# Mutations in a minibinder against a Pseudomonas DUF3077 domain-containing protein

Target, a DUF3077 domain-containing protein from Pseudomonas (possibly one domain of it): MNSQNTELGVTPLLTNSSEFHFVGERPFFTVLAGIPVADALREASCFLAAGEAILTKALDGGLSVDEVFGIKLLMATAKALVDSSTAPIQFGNRQGGAK

Starting minibinder, 87 residues: PDLEFEDMIEQLAEAIEILSQLIRAIRSFLEEIEDDEEGGDGREIFEMLAEFETQATEVLDFLLELFAKIAEFGTDFDDDDDDDDDD

Predicted structure:
């Protein structure tokens, strides 16, 4: 039932888990449940900013296949952080987890 | 408190802005590669970036939809007058 053992009366909205970076049908990564949604969204912004910075710098020096892969992974991570936050925002989840 | 929703909206708006900038950078690269395209690696990079641009655009649409939903929560109750206090 409760994934969290402590309720302090004021708890933030918390993420659900969100799997990403699939190889075949297996995810290599997951966003953990129970992270404050505001923090998850802040991190999503940071990952997108990193991707934009790498691509912008590559305008001067060129872009490799490995760099495209890295930027795609940064964006997939940001999307997963947002995905983990959607239902908690809509339904007010402050327990962290599948409810 | 109510600062939680303001923080979430701010972070989501920032993510939307940054992703828009990323999409513009992708499109600039796609145009440059098309102009200088020779055989070899240029074509592979072009195909990867074109797929990436599509994926990034879909994520942007998703973020905009989520942002609109959060804004509806704020406007359903919030001040249609002026002062926005925390109660």

The site was a long, mostly helical surface. Binder helix 1 ran from a target loop at Pro12 and Leu13 along target Leu41, Ser45, Leu48, Glu52, Leu55 and Leu59. Binder helix 2 returned over target Val65, Val68, Lys72, Met75, Val82 and Thr86. Nothing here rests on a binding measurement, and structures and outcomes alike were predicted.

Each variant was made from the working design, meaning the best up to that point, and compared with it. Mutations always refer to the binder.

Variant 1. Asp7Glu, Leu19His and Leu22Ile were made together in helix 1. Asp7 had grazed target Ala38, Leu19 had rested on target Leu48, and Leu22 had met target Glu52 and Leu55. Predicted affinity was lower, and the starting design was retained. The variant could not be placed reliably on the target. A polar histidine may have suited the hydrophobic surface at target Leu48 poorly, but its effect could not be separated from the others.

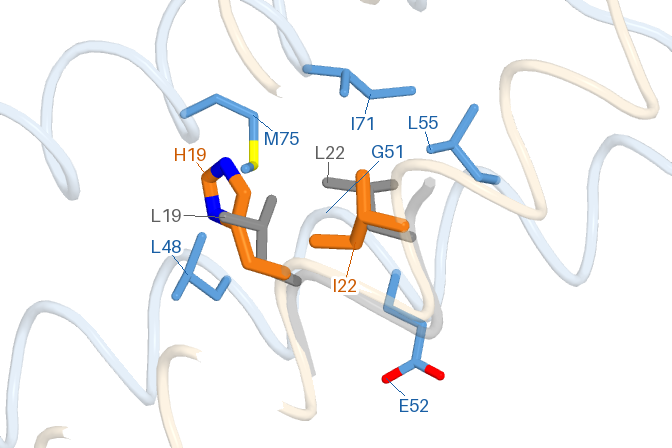
Leu22Ile and Leu19His near target Leu48, Glu52 and Leu55, with old side chains in gray, new ones in orange and target residues in blue. Throughout, dashed lines are the polar contacts of just the one model drawn; the text goes by what most predictions agree on, which may be fewer bonds.

Variant 2. Leu66Phe put an aromatic ring in helix 2, where the leucine had lain against target Thr86. The variant had lower predicted affinity and was dropped. No dependable model of its complex emerged, so the idea that the rigid ring was too bulky for this spot remained a guess.

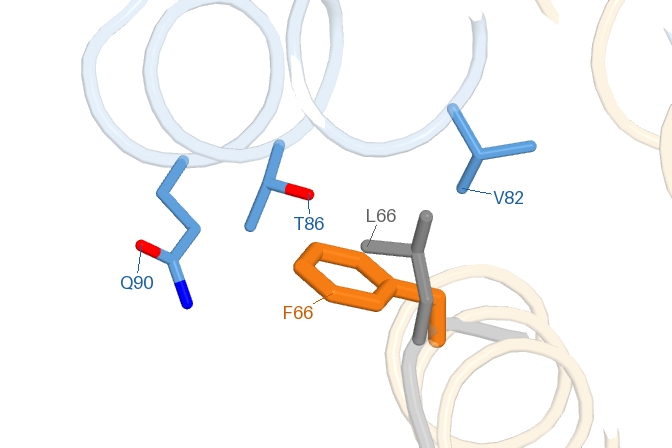
Leu66Phe, overlaid on the earlier design's pose, beside target Val82, Thr86 and Gln90.

Variant 3. Glu14His, Ile18Phe and Leu22Phe introduced rings along helix 1. Glu14 had only brushed target Ser45, whereas Ile18 had covered target Ser45, Leu48 and Ala49, and Leu22 had touched target Glu52 and Leu55. Predicted affinity fell, and none was kept. The binding arrangement was uncertain. Rings on successive turns may have held the helix away from the target, though no single mutation could be blamed.

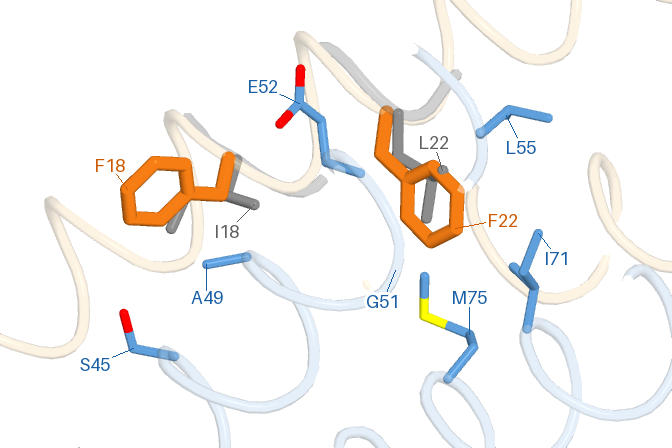
Leu22Phe and Ile18Phe with target Ser45, Ala49, Glu52 and Leu55.

Variant 4. Met8Ile replaced a flexible helix 1 side chain that had reached target Leu13, Val37, Ala38, Leu41 and Ile89. Predicted affinity was higher, and this became the working design. Ile8 touched only target Val37 and Ala38, so wider contact did not explain the gain. One possibility is that the stiffer, branched isoleucine gave up less freedom on settling into this hydrophobic patch.

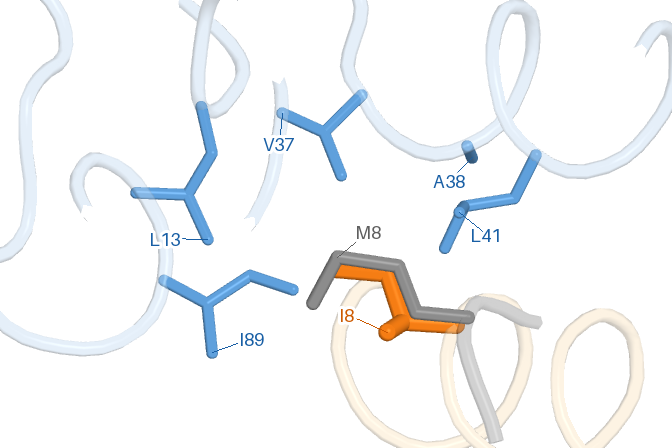
Met8Ile among target Leu13, Val37, Ala38, Leu41 and Ile89.

Variant 5. Phe29Leu removed a ring late in helix 1 that had spanned target Leu55, Ala58, Leu59 and Leu63. Predicted affinity came out lower, so phenylalanine stayed. Leu29 held the other contacts but fell short of target Leu63, while binder Leu22 picked up target Gly51. The ring's reach was probably useful for covering this leucine-rich patch.

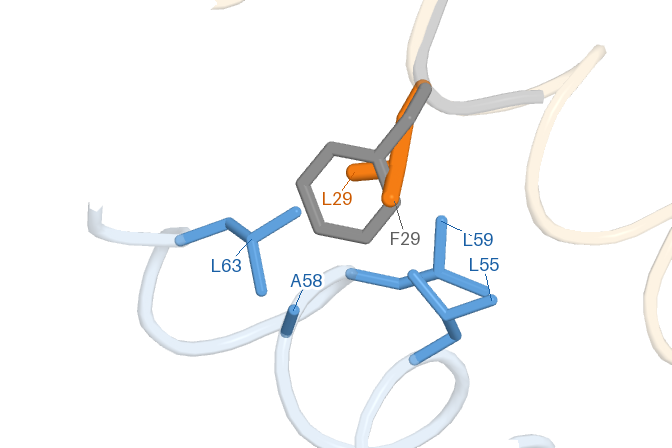
Phe29Leu facing target Leu55, Ala58, Leu59 and Leu63.

Variant 6. Ile8Val trimmed one carbon from the helix 1 residue lying on target Val37 and Ala38. The result was a much lower predicted affinity, and Ile8 was retained. The variant had no reliable bound position. Valine branches just as isoleucine does, so branching alone was evidently insufficient, and the patch probably also needed enough side-chain length to fill it.

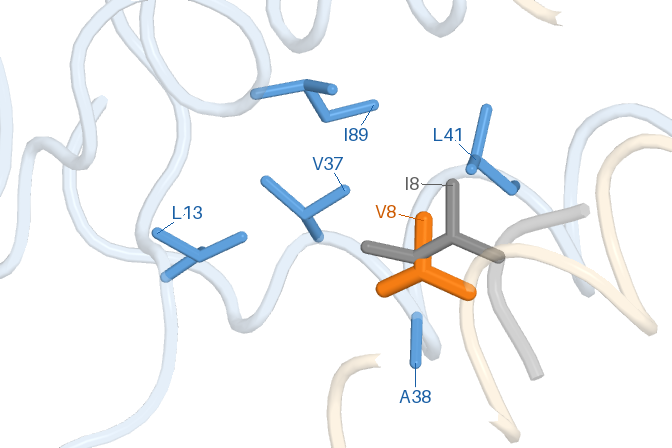
Ile8Val with target Leu13, Val37, Ala38, Leu41 and Ile89.

Variant 7. Phe5Gln exchanged an aromatic residue early in helix 1, which had leaned on target Leu13, for a polar amide. Predicted affinity dropped sharply, and the mutation was discarded. The complex could not be modelled with confidence. The ring may have shielded target Leu13 from water or steadied this end of the binder, tasks to which glutamine is less suited.

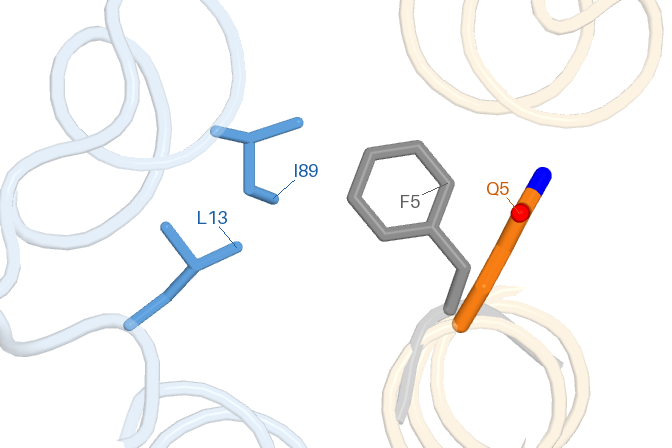
Phe5Gln beside target Leu13 and Ile89.

Variant 8. Glu4Gly removed a side chain near the start of helix 1. The glutamate had lain against target Pro12 and Leu13, hydrogen-bonded to the Leu13 backbone and formed a salt bridge with target Arg94. Predicted affinity was lower with glycine, so Glu4 remained. No trustworthy placement was found. Glycine cannot make those side-chain interactions and also tends to loosen helices, and either could have contributed.

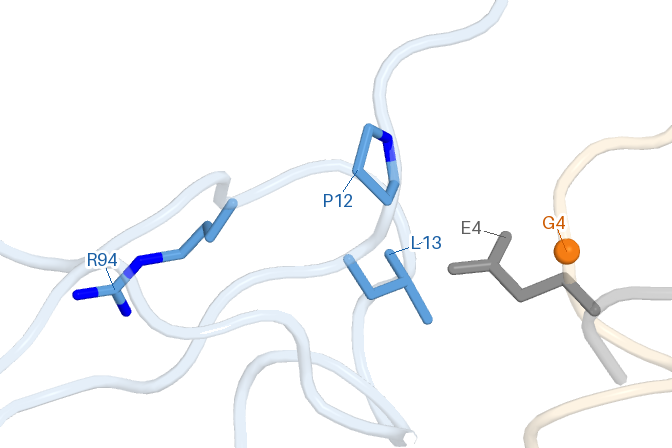
Glu4Gly near target Pro12, Leu13 and Arg94.

Variant 9. Ala15Ile enlarged a residue in the middle of helix 1 whose backbone had hydrogen-bonded to target Ser45. This raised predicted affinity, and the mutation joined Met8Ile in the working design. Ile15 nestled against target Leu41, Ser45 and Leu48, while binder Ile8 traded target Ala38 for Leu41. The larger side chain probably filled hydrophobic space that alanine had left open between the target leucines.

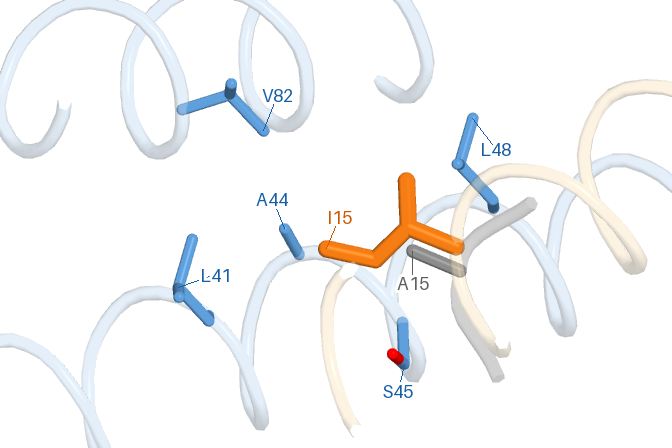
Ala15Ile among target Leu41, Ala44, Ser45, Leu48 and Val82.

Variant 10. Leu22Ile was now made alone, at a helix 1 position that touched target Glu52 in the working design. Predicted affinity was essentially unchanged, and leucine stayed. Ile22 met target Leu48, Glu52 and Leu55, and binder Gln11 gained a hydrogen bond to target Ser45. However, binder Leu19, Ile26 and Ile45 lost hydrophobic contacts, which may have offset the gains. The result hinted that the other mutations had caused the decline in variant 1, although the background differed.

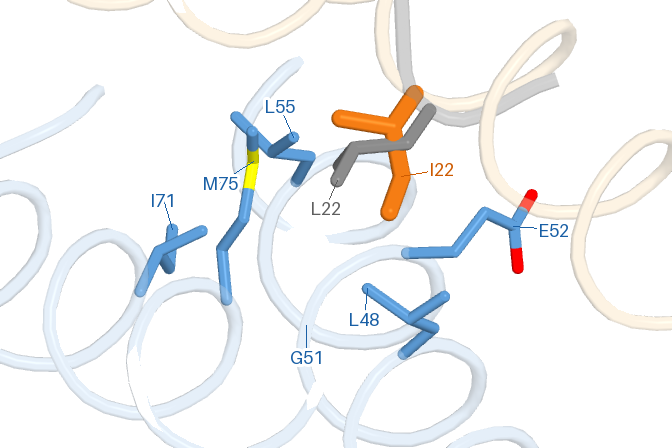
Leu22Ile with target Leu48, Gly51, Glu52 and Leu55.

Variant 11. Glu14Tyr and Leu19Glu in helix 1 were combined with Phe52Leu in helix 2. Glu14 had skimmed target Ser45, Leu19 had contacted target Leu48, and Phe52 had sat on target Ile71, Lys72 and Met75. The combination lowered predicted affinity and was set aside. Tyr14 rested on target Ser45, and Glu19 and Leu52 kept their predecessors' partners. Binder Phe62 gained target Val82, but binder Ile15 and Phe29 lost target Leu48 and Leu55, respectively. Placing a charge against target Leu48 was a plausible cost, though it was not tested alone.

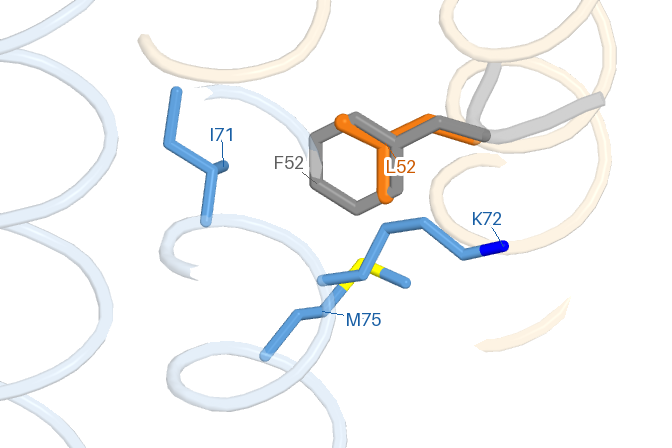
Phe52Leu against target Ile71, Lys72 and Met75.

Variant 12. Ile15Leu moved the branch point of the helix 1 side chain lying on target Leu41, Ser45 and Leu48. It made little difference to predicted affinity, and Ile15 was kept. Leu15 touched target Leu41, Ala44 and Ser45, and binder Ile8 lost target Leu41. Hydrophobic bulk seemed to matter more here than exact shape.

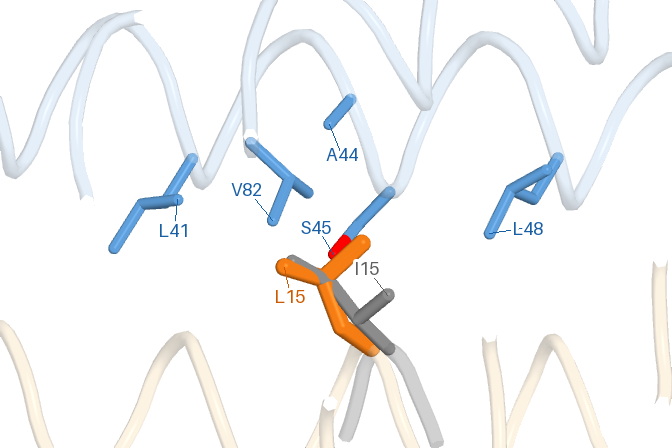
Ile15Leu near target Leu41, Ala44, Ser45 and Leu48.

Variant 13. Gln11Arg and Ser28Tyr in helix 1 came with Ile45Pro in helix 2. Gln11 had touched target Leu41 and Arg42, Ser28 had met target Leu59, and Ile45 had covered target Leu63, Ser64, Val65 and Val68. Predicted affinity was far lower, and the working design stood. Arg11 and Tyr28 kept the old partners, but Arg11 brought a positive charge close to target Arg42. Pro45 made no lasting contact, and nearby binder Glu44 and Leu49 lost target Val65 and Val68, respectively. Charge repulsion and a helix disturbed by proline were both plausible causes.

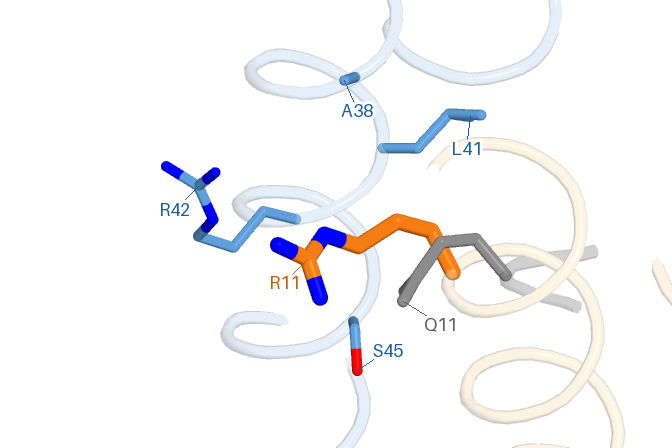
Gln11Arg beside target Ala38, Leu41, Arg42 and Ser45.

Variant 14. Glu51Gln neutralized a helix 2 residue that had formed a salt bridge with target Lys72. Predicted affinity stayed about level, and the mutation was not adopted. Gln51 made only glancing contact with the lysine. The bridge apparently added little, as is common when water competes for both charges.

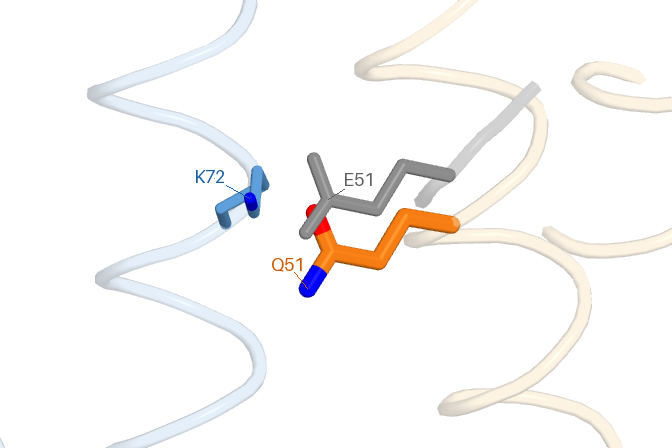
Glu51Gln next to target Lys72.

Variant 15. Leu19Val shortened the helix 1 residue resting on target Leu48. With predicted affinity much the same, Leu19 stayed. Val19 touched target Leu48 and Met75, and binder Phe62 gained target Val82. A smaller side chain seemed adequate here, probably because it remained nonpolar and still reached the target leucine.

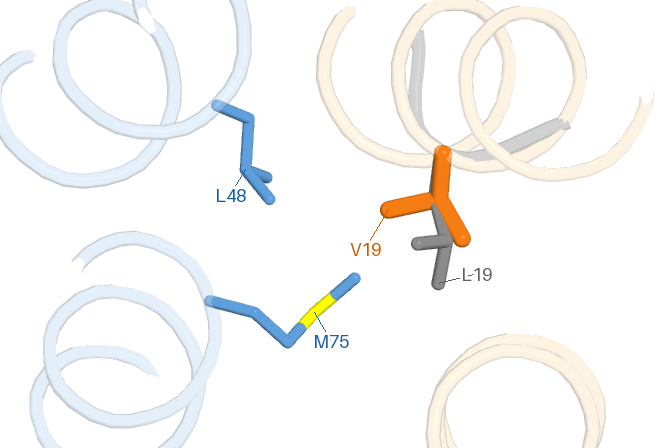
Leu19Val with target Leu48 and Met75.

Variant 16. Met48Tyr placed a phenol ring in helix 2, where methionine had lain across target Val65 and Val68. Lower predicted affinity followed, and methionine was retained. Tyr48 kept only target Val68. Binder Leu22 and Phe52 gained contacts, while binder Ile8, Ile15 and Ala25 lost contacts with target leucines. The rigid ring may have fitted the valines less well and shifted the binder.

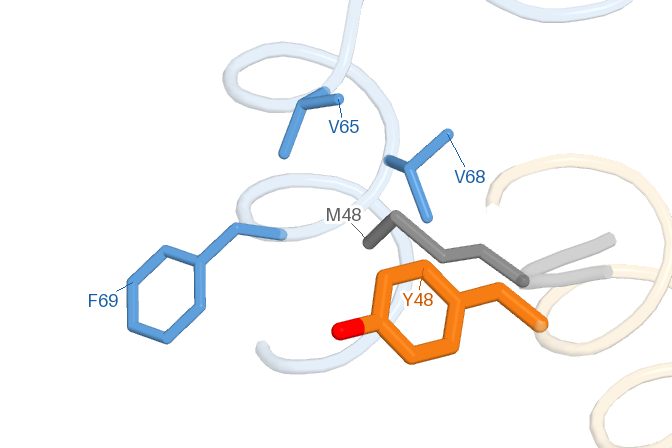
Met48Tyr near target Val65, Val68 and Phe69.

Variant 17. Gln11Ser, Ala25Leu and Glu32Arg were spread along helix 1. Gln11 had contacted target Leu41 and Arg42, Ala25 had touched target Leu55, and Glu32 had scarcely reached target Leu59. Predicted affinity was higher, and all three entered the working design. Ser11 kept target Leu41, Leu25 extended over target Glu52, Leu55 and Leu59, and Arg32 hydrogen-bonded to the backbone of target Leu59. Binder Glu14 also gained a hydrogen bond to target Ser45. Broader hydrophobic cover and the new hydrogen bonds may both have helped, but no mutation could be credited individually.

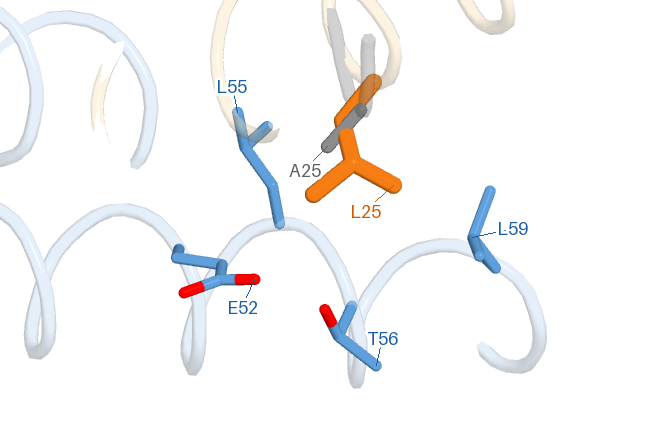
Ala25Leu facing target Glu52, Leu55, Thr56 and Leu59.

Variant 18. Leu22Ala and Phe29Met in helix 1 were joined by Leu66Val in helix 2. Leu22 had by now lain against target Leu48, Gly51, Glu52 and Leu55, Phe29 against target Leu55, Ala58, Leu59 and Leu63, and Leu66 against target Thr86. Predicted affinity fell steeply, and none was carried forward. Ala22 merely grazed target Leu55 and Met29 lost it, although binder Ile26 picked it up. Val66 kept target Thr86. Reduced hydrophobic bulk around target Leu55 was a likely cause, with each mutation's share unknown.

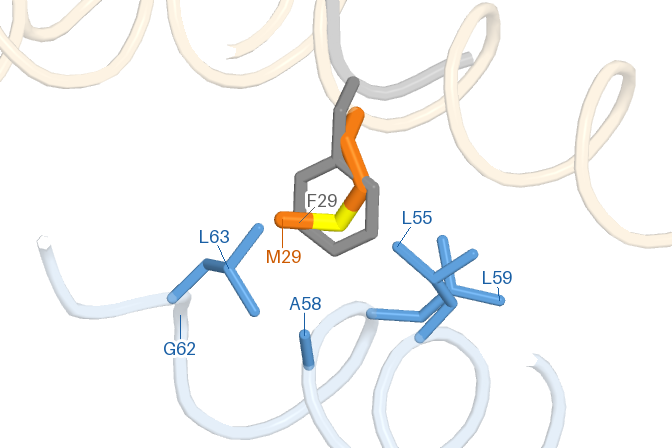
Phe29Met with target Leu55, Ala58, Leu59 and Leu63.

Variant 19. Phe52Ile replaced the helix 2 ring seated on target Ile71, Lys72 and Met75. The variant had higher predicted affinity and became the working design. Ile52 kept the same partners, so its own contacts did not explain the gain. Binder Leu19, Ile45 and Ala56 gained target Leu48, Val68 and Met75, respectively, while binder Ile15 and Phe62 lost contacts. The more compact side chain may have let its neighbours settle closer. Leucine here had accompanied a decline in variant 11, but the other mutations obscured its effect.

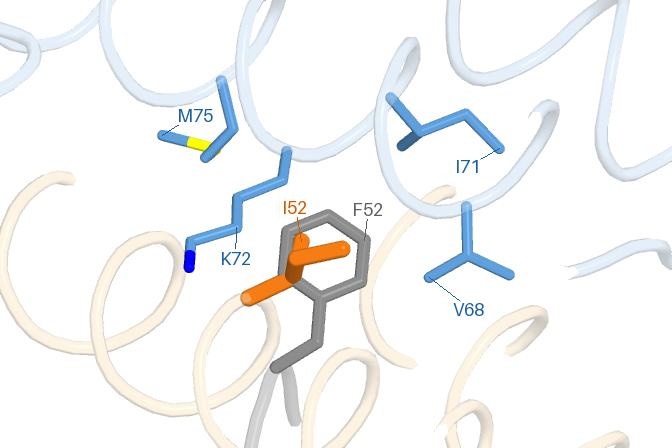
Phe52Ile among target Val68, Ile71, Lys72 and Met75.

The best design overall was variant 19: PDLEFEDIIESLAEIIEILSQLIRLIRSFLERIEDDEEGGDGREIFEMLAEIETQATEVLDFLLELFAKIAEFGTDFDDDDDDDDDD

It carried Met8Ile, Gln11Ser, Ala15Ile, Ala25Leu, Glu32Arg and Phe52Ile. Its predicted affinity was far higher than that of the starting design, and its interface was modelled with confidence.

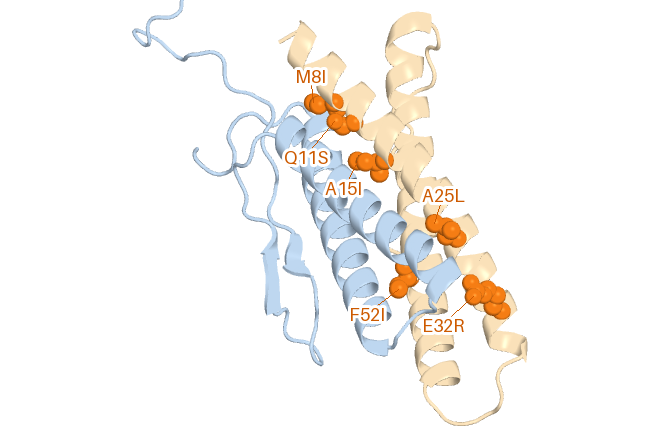
The whole final complex, with the target in pale blue, the binder in pale orange and side chains that differ from the start as orange spheres.

Against this target, the predictions favored a continuous hydrophobic face on binder helix 1, with side chains sized to each patch. That meant phenylalanine at position 5, isoleucine over methionine or valine at 8, isoleucine or leucine at 15, and phenylalanine at 29 to reach target Leu63. Position 19 accepted leucine or valine, and position 22 leucine or isoleucine. Binder Ser11, Leu25 and Arg32 were favored as a set. On helix 2, the predictions preferred methionine to tyrosine at 48 and isoleucine to phenylalanine at 52, with Ile45 covering the target loop at Leu63 and Ser64. Among polar contacts, binder Glu4 appeared worth keeping against the target Leu13 backbone and Arg94, whereas the salt bridge from binder Glu51 seemed dispensable.

The predictions disfavored glycine at binder position 4, glutamine at 5, valine at 8, leucine at 29, and the rings tried at 48 and 66. Less certainly, because these came in combinations, they argued against polar or charged residues at 19, rings at 18 and 22, alanine at 22, a positive charge facing target Arg42, and proline within helix 2.